The target is an acyl carrier protein from Pseudonocardiaceae.

Target sequence: MTQGVTGTPSALQDKIREIVAEELELDQDELSDTGHFVDDYDADSLSLITVIARIEKELGVAVPRDQLTEMATLEQVFAVVGQYATGESRGA

Starting nanobody, numbered sequentially along its chain: QVQLVESGGGLVQAGGSLRLSCAASGSTSNIRPMGWYRQAPGKQREVVATSRTRGKPRYADSVKGRFTISRDNDKNTVDLQMNNLKPEDTADYYCRAGQRLPSGRIEFYWGQGTQVTVSS

Folding the sequences together gives this model.
């Protein structure tokens, strides 16, 4: 049913929001799911690389760094993390 | 274990200026974001300005161009220069700081607040 092969997607999303807010040094109230990390929040690549590393370490989802260009908003991070959380790896 | 003390609030006429200051003390290692928030009577607390270790400062649209946040990382202080003040800026102003703990989590601390009143 809606409980497929992944755990609780909203709980995972909340943890990702927390990681992103911490690494961009934002209040979670400032961070919207559609806000653009670079354009709206002045993120740099080092902050976003650190987000990827924390997602792997804390949530167990390995996202390759070449996915940075596909993760400009939280919605996009949720989609990419969801792809790799199901065990699908992106080849290089 | 981080204590924040605000200063600089007071009564000022519209069009005037005021400078708020916030000093962090106690166990102040790894303080990362620091910022100013405000709460007017009957309203929710809102972000005014934040200073980050990476990236430009952030400002609420209502204060952009009038307020300037500045930070001294050596002293763990953050100041808010408020120019061209308006009666709408009347609020309690709160300092907030985020500290990265050894666990990797960020813990936020709040000051007690300082009152700013802008009379017309």
């Amino acid at each position: 049913m809606t409980q497929g092969v992944t755990g609780t997607p909203s709980a995972l999303q909340d943890k990702i929001r927390e990681i992103v807010a911490e690494e961009l040094e934002l209040d979670q109230d400032e961070l919207s799911d559609t806000g653009h990390f670079v354009d709206d929040y002045d993120a740099d690549s080092l902050s976003l690389i650190t987000v990827i590393a924390r997602i792997e370490k804390e949530l167990g989802v390995a996202v390759p760094r070449d996915q940075l260009t596909e993760m400009a908003t939280l919605e996009q991070v949720f989609a990419v993390v969801g792809q790799y959380a199901t065990g699908e790896s992106r080849g290089a | 274990q981080v204590q924040l003390v605000e200063s600089g609030g007071g009564l000022v006429q519209a069009g005037g200026s005021l400078r708020l200051s916030c000093a962090a003390s106690g166990s102040t290692s790894n303080i990362r974001p620091m910022g100013w928030y405000r709460q007017a009577p009957g309203k929710q607390r809102e972000v005014v300005a934040t200073s980050r270790t990476r990236g430009k400062p952030r400002y609420a649209d209502s204060v952009k161009g009038r307020f300037t946040i500045s930070r001294d990382n050596d002293k763990n202080t953050v100041d808010l220069q408020m120019n061209n003040l308006k009666p709408e800026d009347t609020a309690d102003y709160y300092c907030r700081a985020g500290q990265r703990l050894p666990s990797g989590r960020i813990e936020f601390y709040w000051g007690q607040g300082t009152q700013v009143t802008v009379s017309s």

All structures and outcomes described here are computed predictions, and none has been measured in an experiment.

## Variant 1

The first variant combines Pro33Leu in the binder's CDR1 with Arg58Asn in CDR2. Pro33 rests against target Glu25. Arg58 lies across target Leu26 and Tyr41, forms a salt bridge with Glu30 and hydrogen bonds to the backbone of Asp40.

The variant ranks lower than the starting nanobody, which remains the working design. No reliable pose emerges, and the loss cannot be assigned to either change.

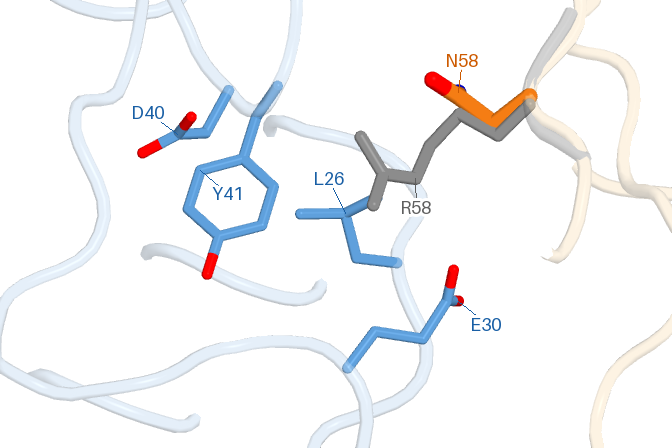
Arg58Asn laid onto the earlier pose, with the old side chain gray, the new one orange, and target Leu26, Glu30, Asp40 and Tyr41 blue. In every panel, a dashed line is a polar contact in that particular model; the discussion ignores those that don't recur across predictions.

## Variant 2

Arg58Tyr, made alone, puts an aromatic ring in place of the arginine that pairs with target Glu30.

The change is predicted to be damaging, and the binder's placement becomes uncertain. Tyrosine gives up the charge while staying bulky, and its rigid ring may fit poorly beside target Leu26 and Tyr41.

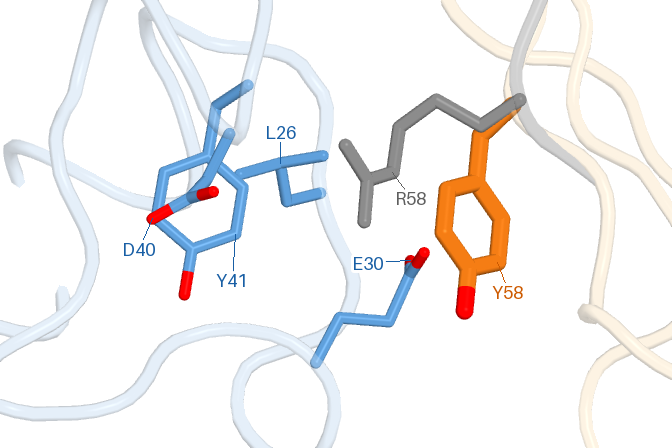
Arg58Tyr laid onto the earlier pose, beside target Leu26, Glu30, Asp40 and Tyr41.

## Variant 3

Arg96Glu and Arg100Gly replace two CDR3 arginines that form salt bridges with target Asp27 and Glu23, respectively. Arg100 also sits near the like charge of target Arg54.

The pair is predicted to be tolerated, ranking about level, and is not adopted. The binder takes a different pose, with Glu96 hydrogen bonding to target Ser45 and Gly100 grazing target His36, Val38 and Asp39. The tie therefore says little about the two bridges in the original pose.

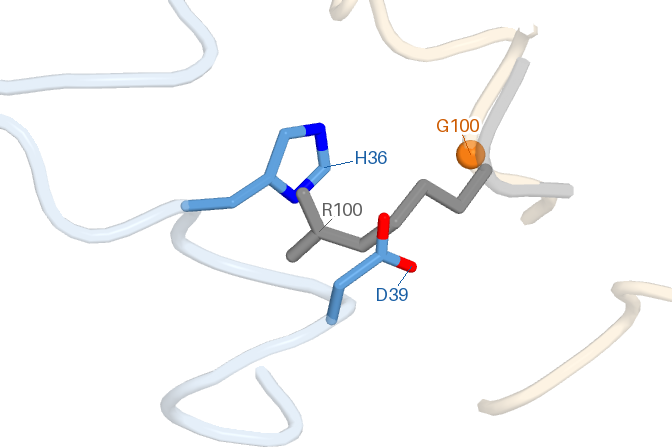
Arg100Gly near target His36 and Asp39, with the old binder laid onto the new pose.

## Variant 4

Arg52Leu in CDR2 accompanies Arg96Lys. Arg52 hydrogen bonds to the backbones of target Leu24 and Tyr41 and lies against Glu25 and Leu26, while Arg96 pairs with target Asp27.

This combination ranks lower and yields no dependable pose. Lysine keeps its predecessor's charge, whereas a leucine side chain cannot donate hydrogen bonds, so position 52 is the likelier cause, though it is not tested alone.

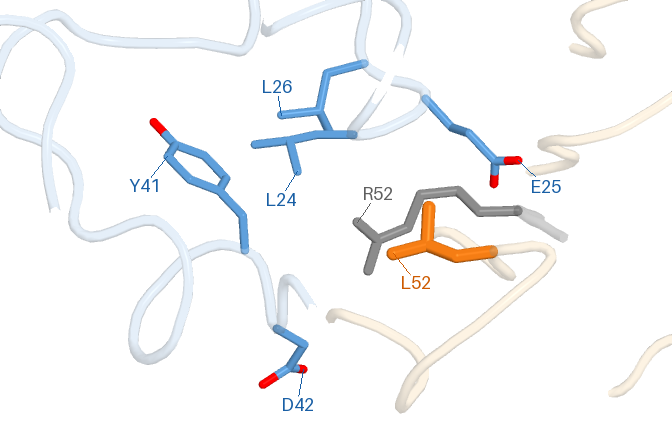
Arg52Leu among target Leu24, Glu25, Leu26, Tyr41 and Asp42.

## Variant 5

Pro33Met and Thr53Leu alter two binder residues that meet target Glu25. The proline presses against it, and the threonine hydrogen bonds to it through both backbone and side chain.

Together the changes are predicted to be damaging. Without a trustworthy model of the complex, contacts cannot explain why.

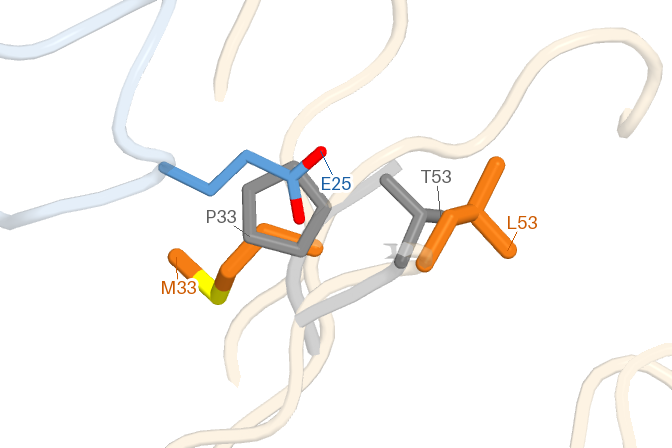
Pro33Met and Thr53Leu laid onto the earlier pose, around target Glu25.

## Variant 6

Arg58Val substitutes a short, branched side chain for the arginine that reaches target Leu26, Glu30, Asp40 and Tyr41.

The variant ranks higher and becomes the working design. Val58 nestles against target Leu26 and Glu30, and binder Thr50 gains a hydrogen bond to Glu30. Unlike tyrosine, valine may be compact enough to cover the leucine while leaving room for this bond. Even on an acidic surface, a salt bridge can be worth trading.

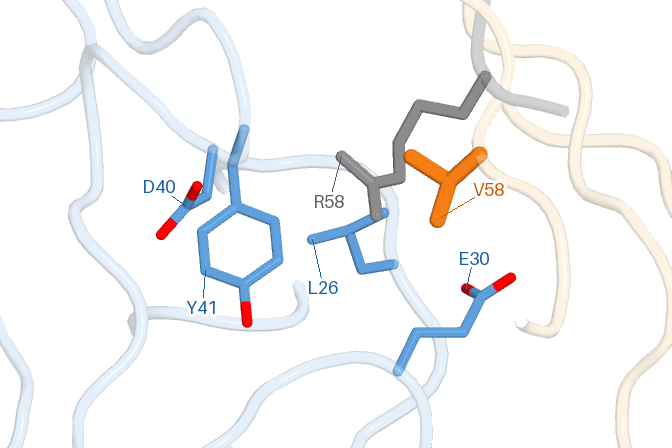
Arg58Val with target Leu26, Glu30, Asp40 and Tyr41.

## Variant 7

Ser29Phe changes a CDR1 residue that has no consistent target contact, and Thr53Leu removes the hydroxyl that bonds to target Glu25.

The pair is predicted to be advantageous, and both changes join the working design. Phe29 also lacks a stable partner, and Leu53 keeps the backbone bond to Glu25. Binder Arg54 adds its own backbone bond to that glutamate, and framework Val47 now touches target Asp27. CDR2 may be better seated, but neither change can take sole credit.

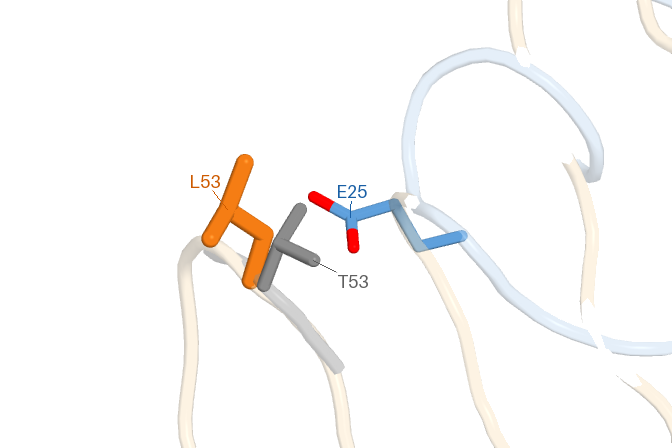
Thr53Leu beside target Glu25.

## Variant 8

Thr50Tyr and Val58Asn both act near target Glu30, which accepts a hydrogen bond from Thr50 and, with target Leu26, supports Val58.

The variant ranks far lower, with no credible pose. Tyrosine may crowd the site, and polar asparagine may be a poor neighbor for the leucine.

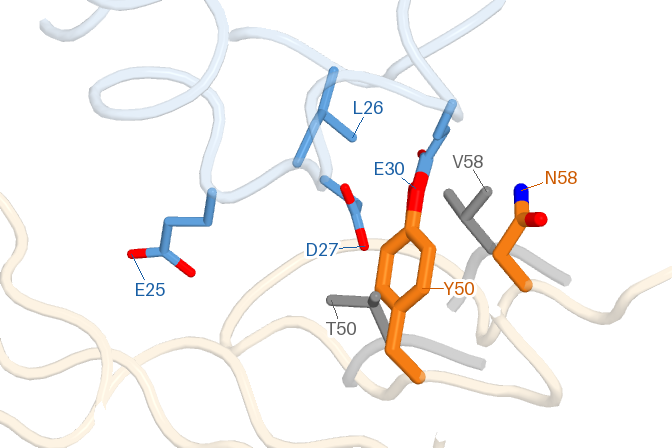
Thr50Tyr and Val58Asn with target Glu25, Leu26, Asp27 and Glu30.

## Variant 9

Pro33Arg replaces the proline lying on target Glu25, and Val58Arg restores arginine where valine meets target Leu26 and Glu30.

The result ranks lower. Arg33 hydrogen bonds with target Glu25 and Leu26 and bridges to Asp27, and Arg58 recovers its original contacts. However, binder Thr50 loses its bond to target Glu30, and Val47 leaves target Asp27 and Glu30. The added salt bridges apparently do not make up for the close fit that is lost.

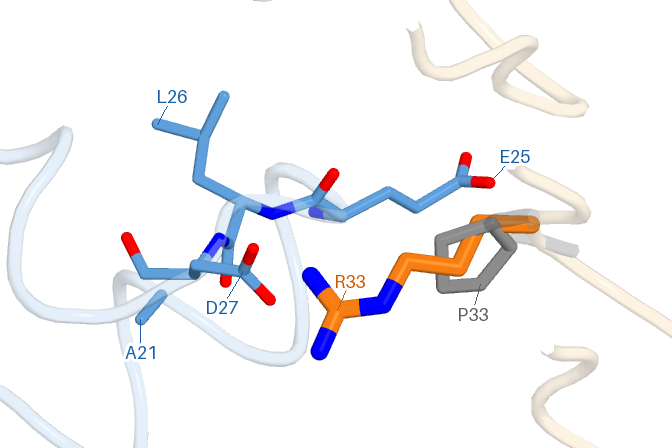
Pro33Arg with target Ala21, Glu25, Leu26 and Asp27.

## Variant 10

Val58Met lengthens the nonpolar side chain that contacts target Leu26 and Glu30.

Methionine is predicted to be damaging. It touches target Leu26 and Tyr41 but not Glu30, and binder Val47 loses contact with target Asp27. This suggests that valine's compact shape matters, beyond its hydrophobicity.

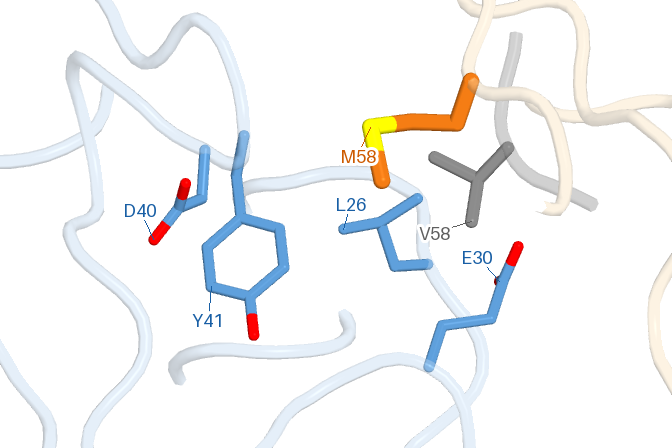
Val58Met with target Leu26, Glu30, Asp40 and Tyr41.

## Variant 11

Leu53Thr is paired with Phe108Arg in CDR3. Leu53 bonds to target Glu25 through its backbone, while Phe108 has no lasting contact.

This variant ranks lower than the working design. Thr53 regains its side-chain bond to Glu25, and Arg108 engages target Asp27 and the Leu26 backbone. Meanwhile, binder Arg54 loses its backbone bond to Glu25, and Arg52 loses a salt bridge to target Asp42 that is present in the working design. These CDR2 losses may outweigh the gains.

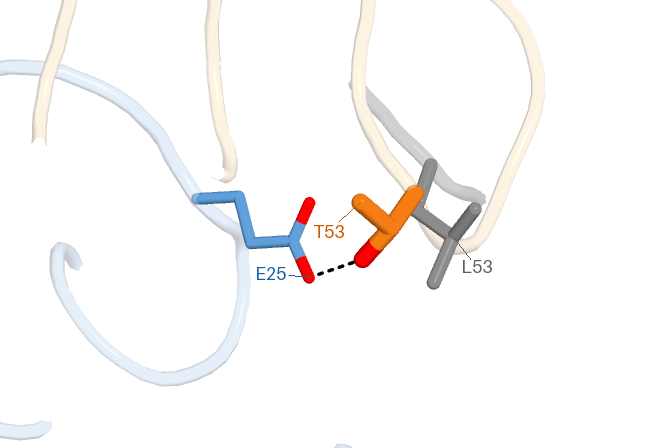
Leu53Thr beside target Glu25.

## Variant 12

Pro33Thr alters the contact with target Glu25, while Arg100Glu reverses a charge that pairs with target Glu23 and lies near target Arg54.

The combination is predicted to be severely damaging, and no pose can be trusted. Repulsion from Glu23 and a loosened CDR1 are both plausible causes.

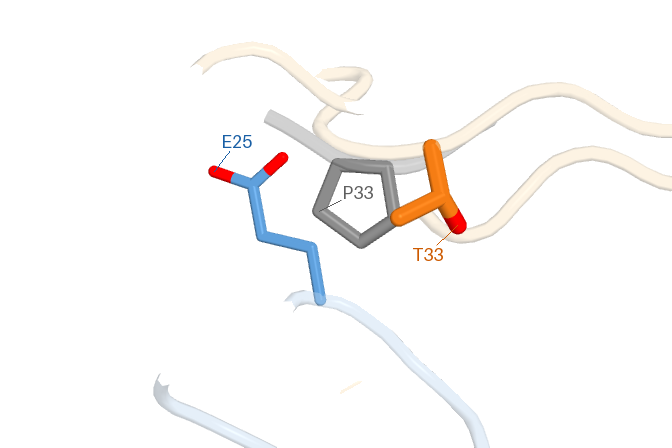
Pro33Thr beside target Glu25.

## Variant 13

Arg32Lys exchanges one positive residue for another in CDR1, where the arginine lies along target Glu25 and forms a salt bridge with it.

The lysine variant ranks lower. Lys32 still touches Glu25 but makes no bridge, probably because it lacks arginine's reach and broad guanidinium group.

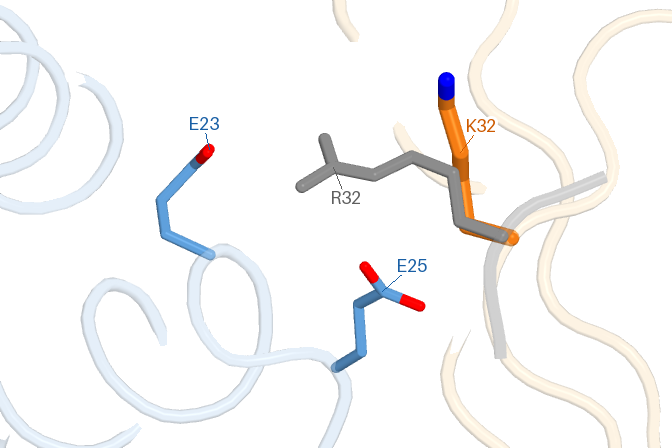
Arg32Lys with target Glu23 and Glu25.

## Variant 14

Arg32Ala removes the side chain bridging to target Glu25. Arg52Tyr replaces the one that bonds to the backbones of target Leu24 and Tyr41 and pairs with Asp42.

The variant ranks far lower and cannot be placed reliably. Losing two positive charges that face acidic loops is a likely reason, although the share of each is unknown.

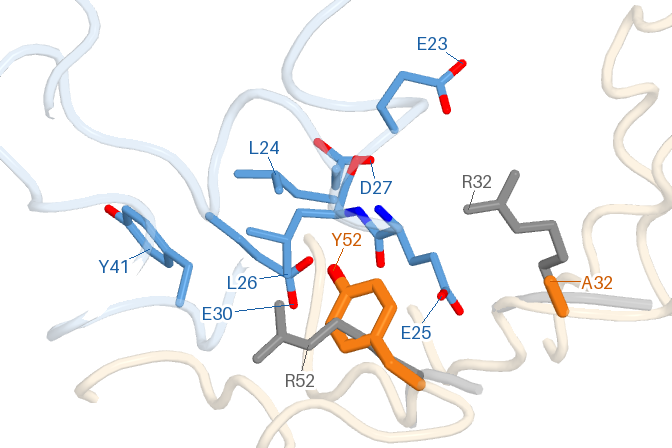
Arg52Tyr and Arg32Ala laid onto the earlier pose, with target Glu23 through Asp27, Glu30 and Tyr41.

## Variant 15

Arg32Tyr and Arg52Asn put neutral hydrogen-bonding groups in place of the same arginines, the partners of target Glu25 and Asp42.

These changes are predicted to be severely damaging, again leaving the pose unresolved. Polarity alone seems unable to replace the charge and length of this arginine pair.

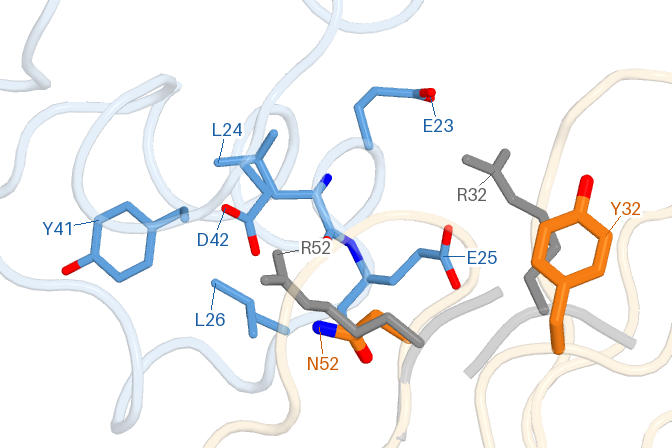
Arg52Asn and Arg32Tyr laid onto the earlier pose, with target Glu23 through Leu26, Tyr41 and Asp42.

## Variant 16

Gly55Glu adds an acidic side chain to CDR2, where glycine only brushes target Asp42.

This single change ranks far lower. Glu55 presses on Asp42 and approaches the negative charge of target Glu25. Binder Leu53 and Arg54 lose their backbone bonds to Glu25, and Arg52 loses its bridge to Asp42. New contacts from binder Thr50 to target Leu26 and from Arg100 to the target Glu22 backbone do not compensate. Repulsion probably unseats the loop, and the loss of glycine's flexibility may contribute.

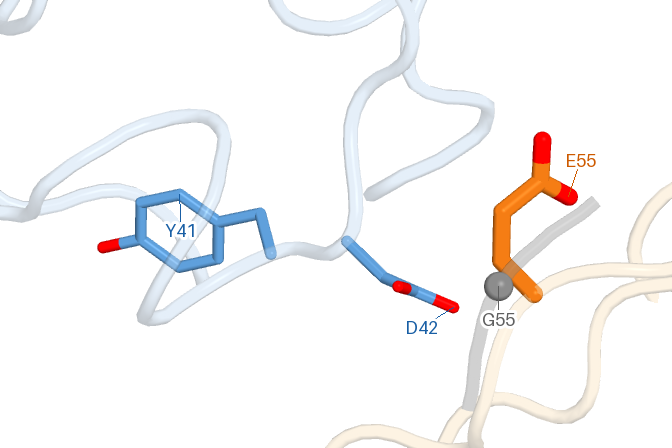
Gly55Glu with target Tyr41 and Asp42.

## Variant 17

Val58Leu enlarges the residue against target Leu26 and Glu30, and Arg100Phe replaces the partner of target Glu23 with an uncharged ring.

The pair is predicted to be highly damaging, and the model settles on no convincing pose. Crowding at position 58, the missing charge at 100, or both could be responsible.

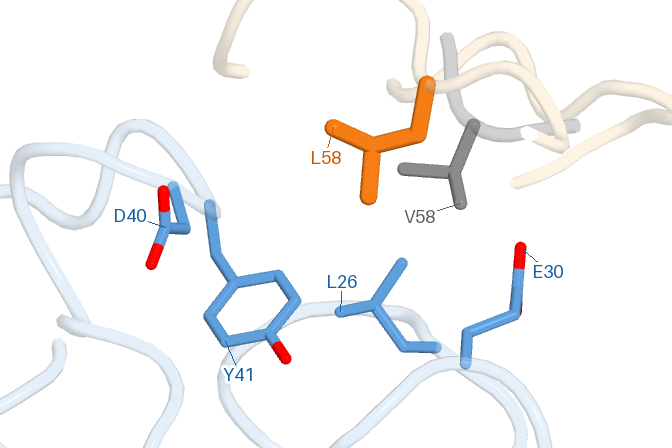
Val58Leu with target Leu26, Glu30, Asp40 and Tyr41.

## Variant 18

Val58Leu, at the contact with target Leu26 and Glu30, now comes with Lys56Val. Lys56 lies against target Asp42 and hydrogen bonds to it through the binder backbone.

The variant ranks far lower, without a reliable pose. Two large losses that share Leu58 cast suspicion on it, but each also removes a positive charge near an acidic target residue.

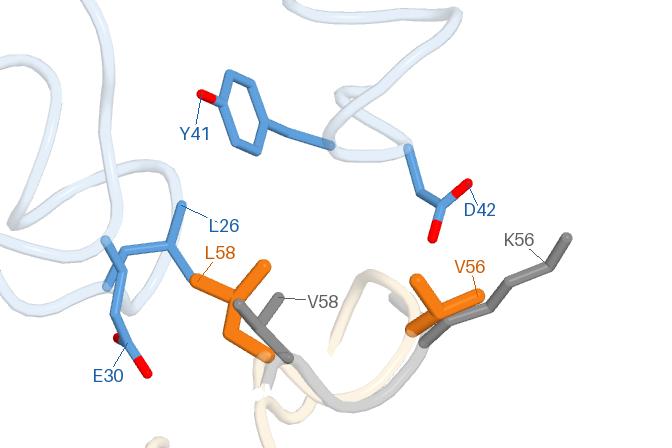
Val58Leu and Lys56Val laid onto the earlier pose, with target Leu26, Glu30, Tyr41 and Asp42.

## Variant 19

Lys56Arg is combined with Phe108Asn. Lys56 contacts target Asp42 without forming a salt bridge, and Phe108 has no regular partner on the target.

The variant ranks far higher and becomes the working design. Arg56 keeps the lysine's contacts, adds a salt bridge to target Asp42 and hydrogen bonds to the Asp39 backbone. In CDR3, the backbones of Gly104 and Ile106 gain bonds to target Arg54 and Glu22, respectively, and Arg100 is no longer close to that target arginine. Arg56 offers the most direct explanation, but Asn108, which makes no persistent contact, could help by reshaping CDR3.

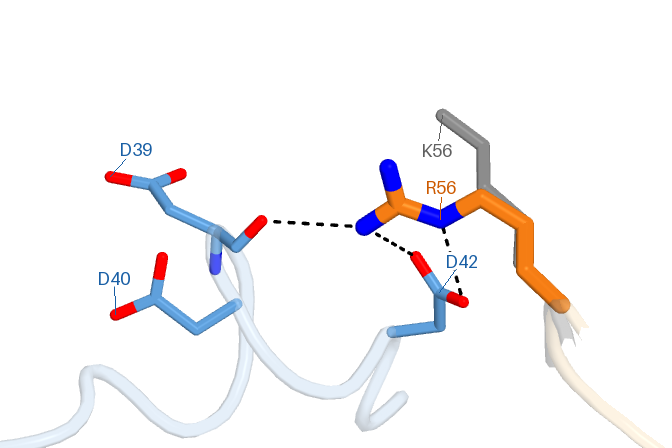
Lys56Arg with target Asp39, Asp40 and Asp42.

## The resulting design

The best design overall is variant 19, which carries Ser29Phe, Thr53Leu, Lys56Arg, Arg58Val and Phe108Asn. It ranks far higher than the starting nanobody, and its interface is predicted with confidence.

Final sequence: QVQLVESGGGLVQAGGSLRLSCAASGSTFNIRPMGWYRQAPGKQREVVATSRLRGRPVYADSVKGRFTISRDNDKNTVDLQMNNLKPEDTADYYCRAGQRLPSGRIENYWGQGTQVTVSS

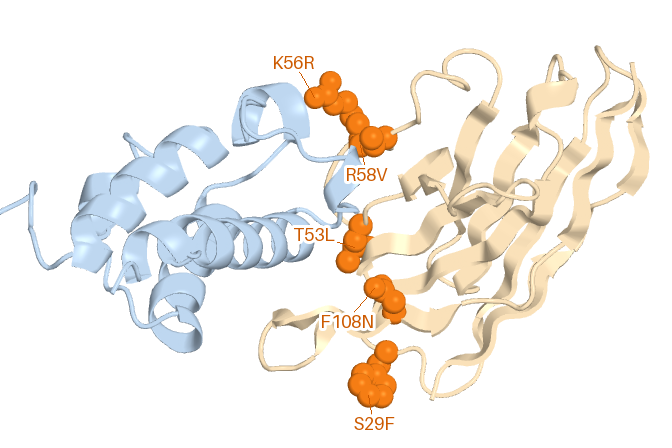
The final complex, with the target pale blue, the binder pale orange and the side chains that differ from the start as orange spheres.

## What the target favors

The predictions favor a binder that meets this acidic surface with well-placed arginines, above all in CDR2. Arg52 and Arg56 each pair with target Asp42 and bond to the target backbone, while binder Arg54 reaches target Asp44 and Ser47. Target Glu25 is held by the binder backbone at positions 53 and 54 and flanked by Arg32 and Pro33. Arginine is preferred to lysine at 32, although its salt bridge is absent from the final model, and possibly at 56. In CDR3, Arg100 pairs with target Glu23 and Arg105 with target Glu18 and Glu22, with Ile106 also resting on Glu22.

Around target Leu26, Asp27 and Glu30, the predictions favor close fit over added charge: compact valine at binder position 58, a small hydrogen-bonding threonine at 50, and contacts from framework Tyr37 and Val47. They disfavor longer side chains at 58, an acidic residue in place of Gly55, the joint removal of Arg32 and Arg52, and new salt bridges that come at the expense of existing CDR2 and framework contacts.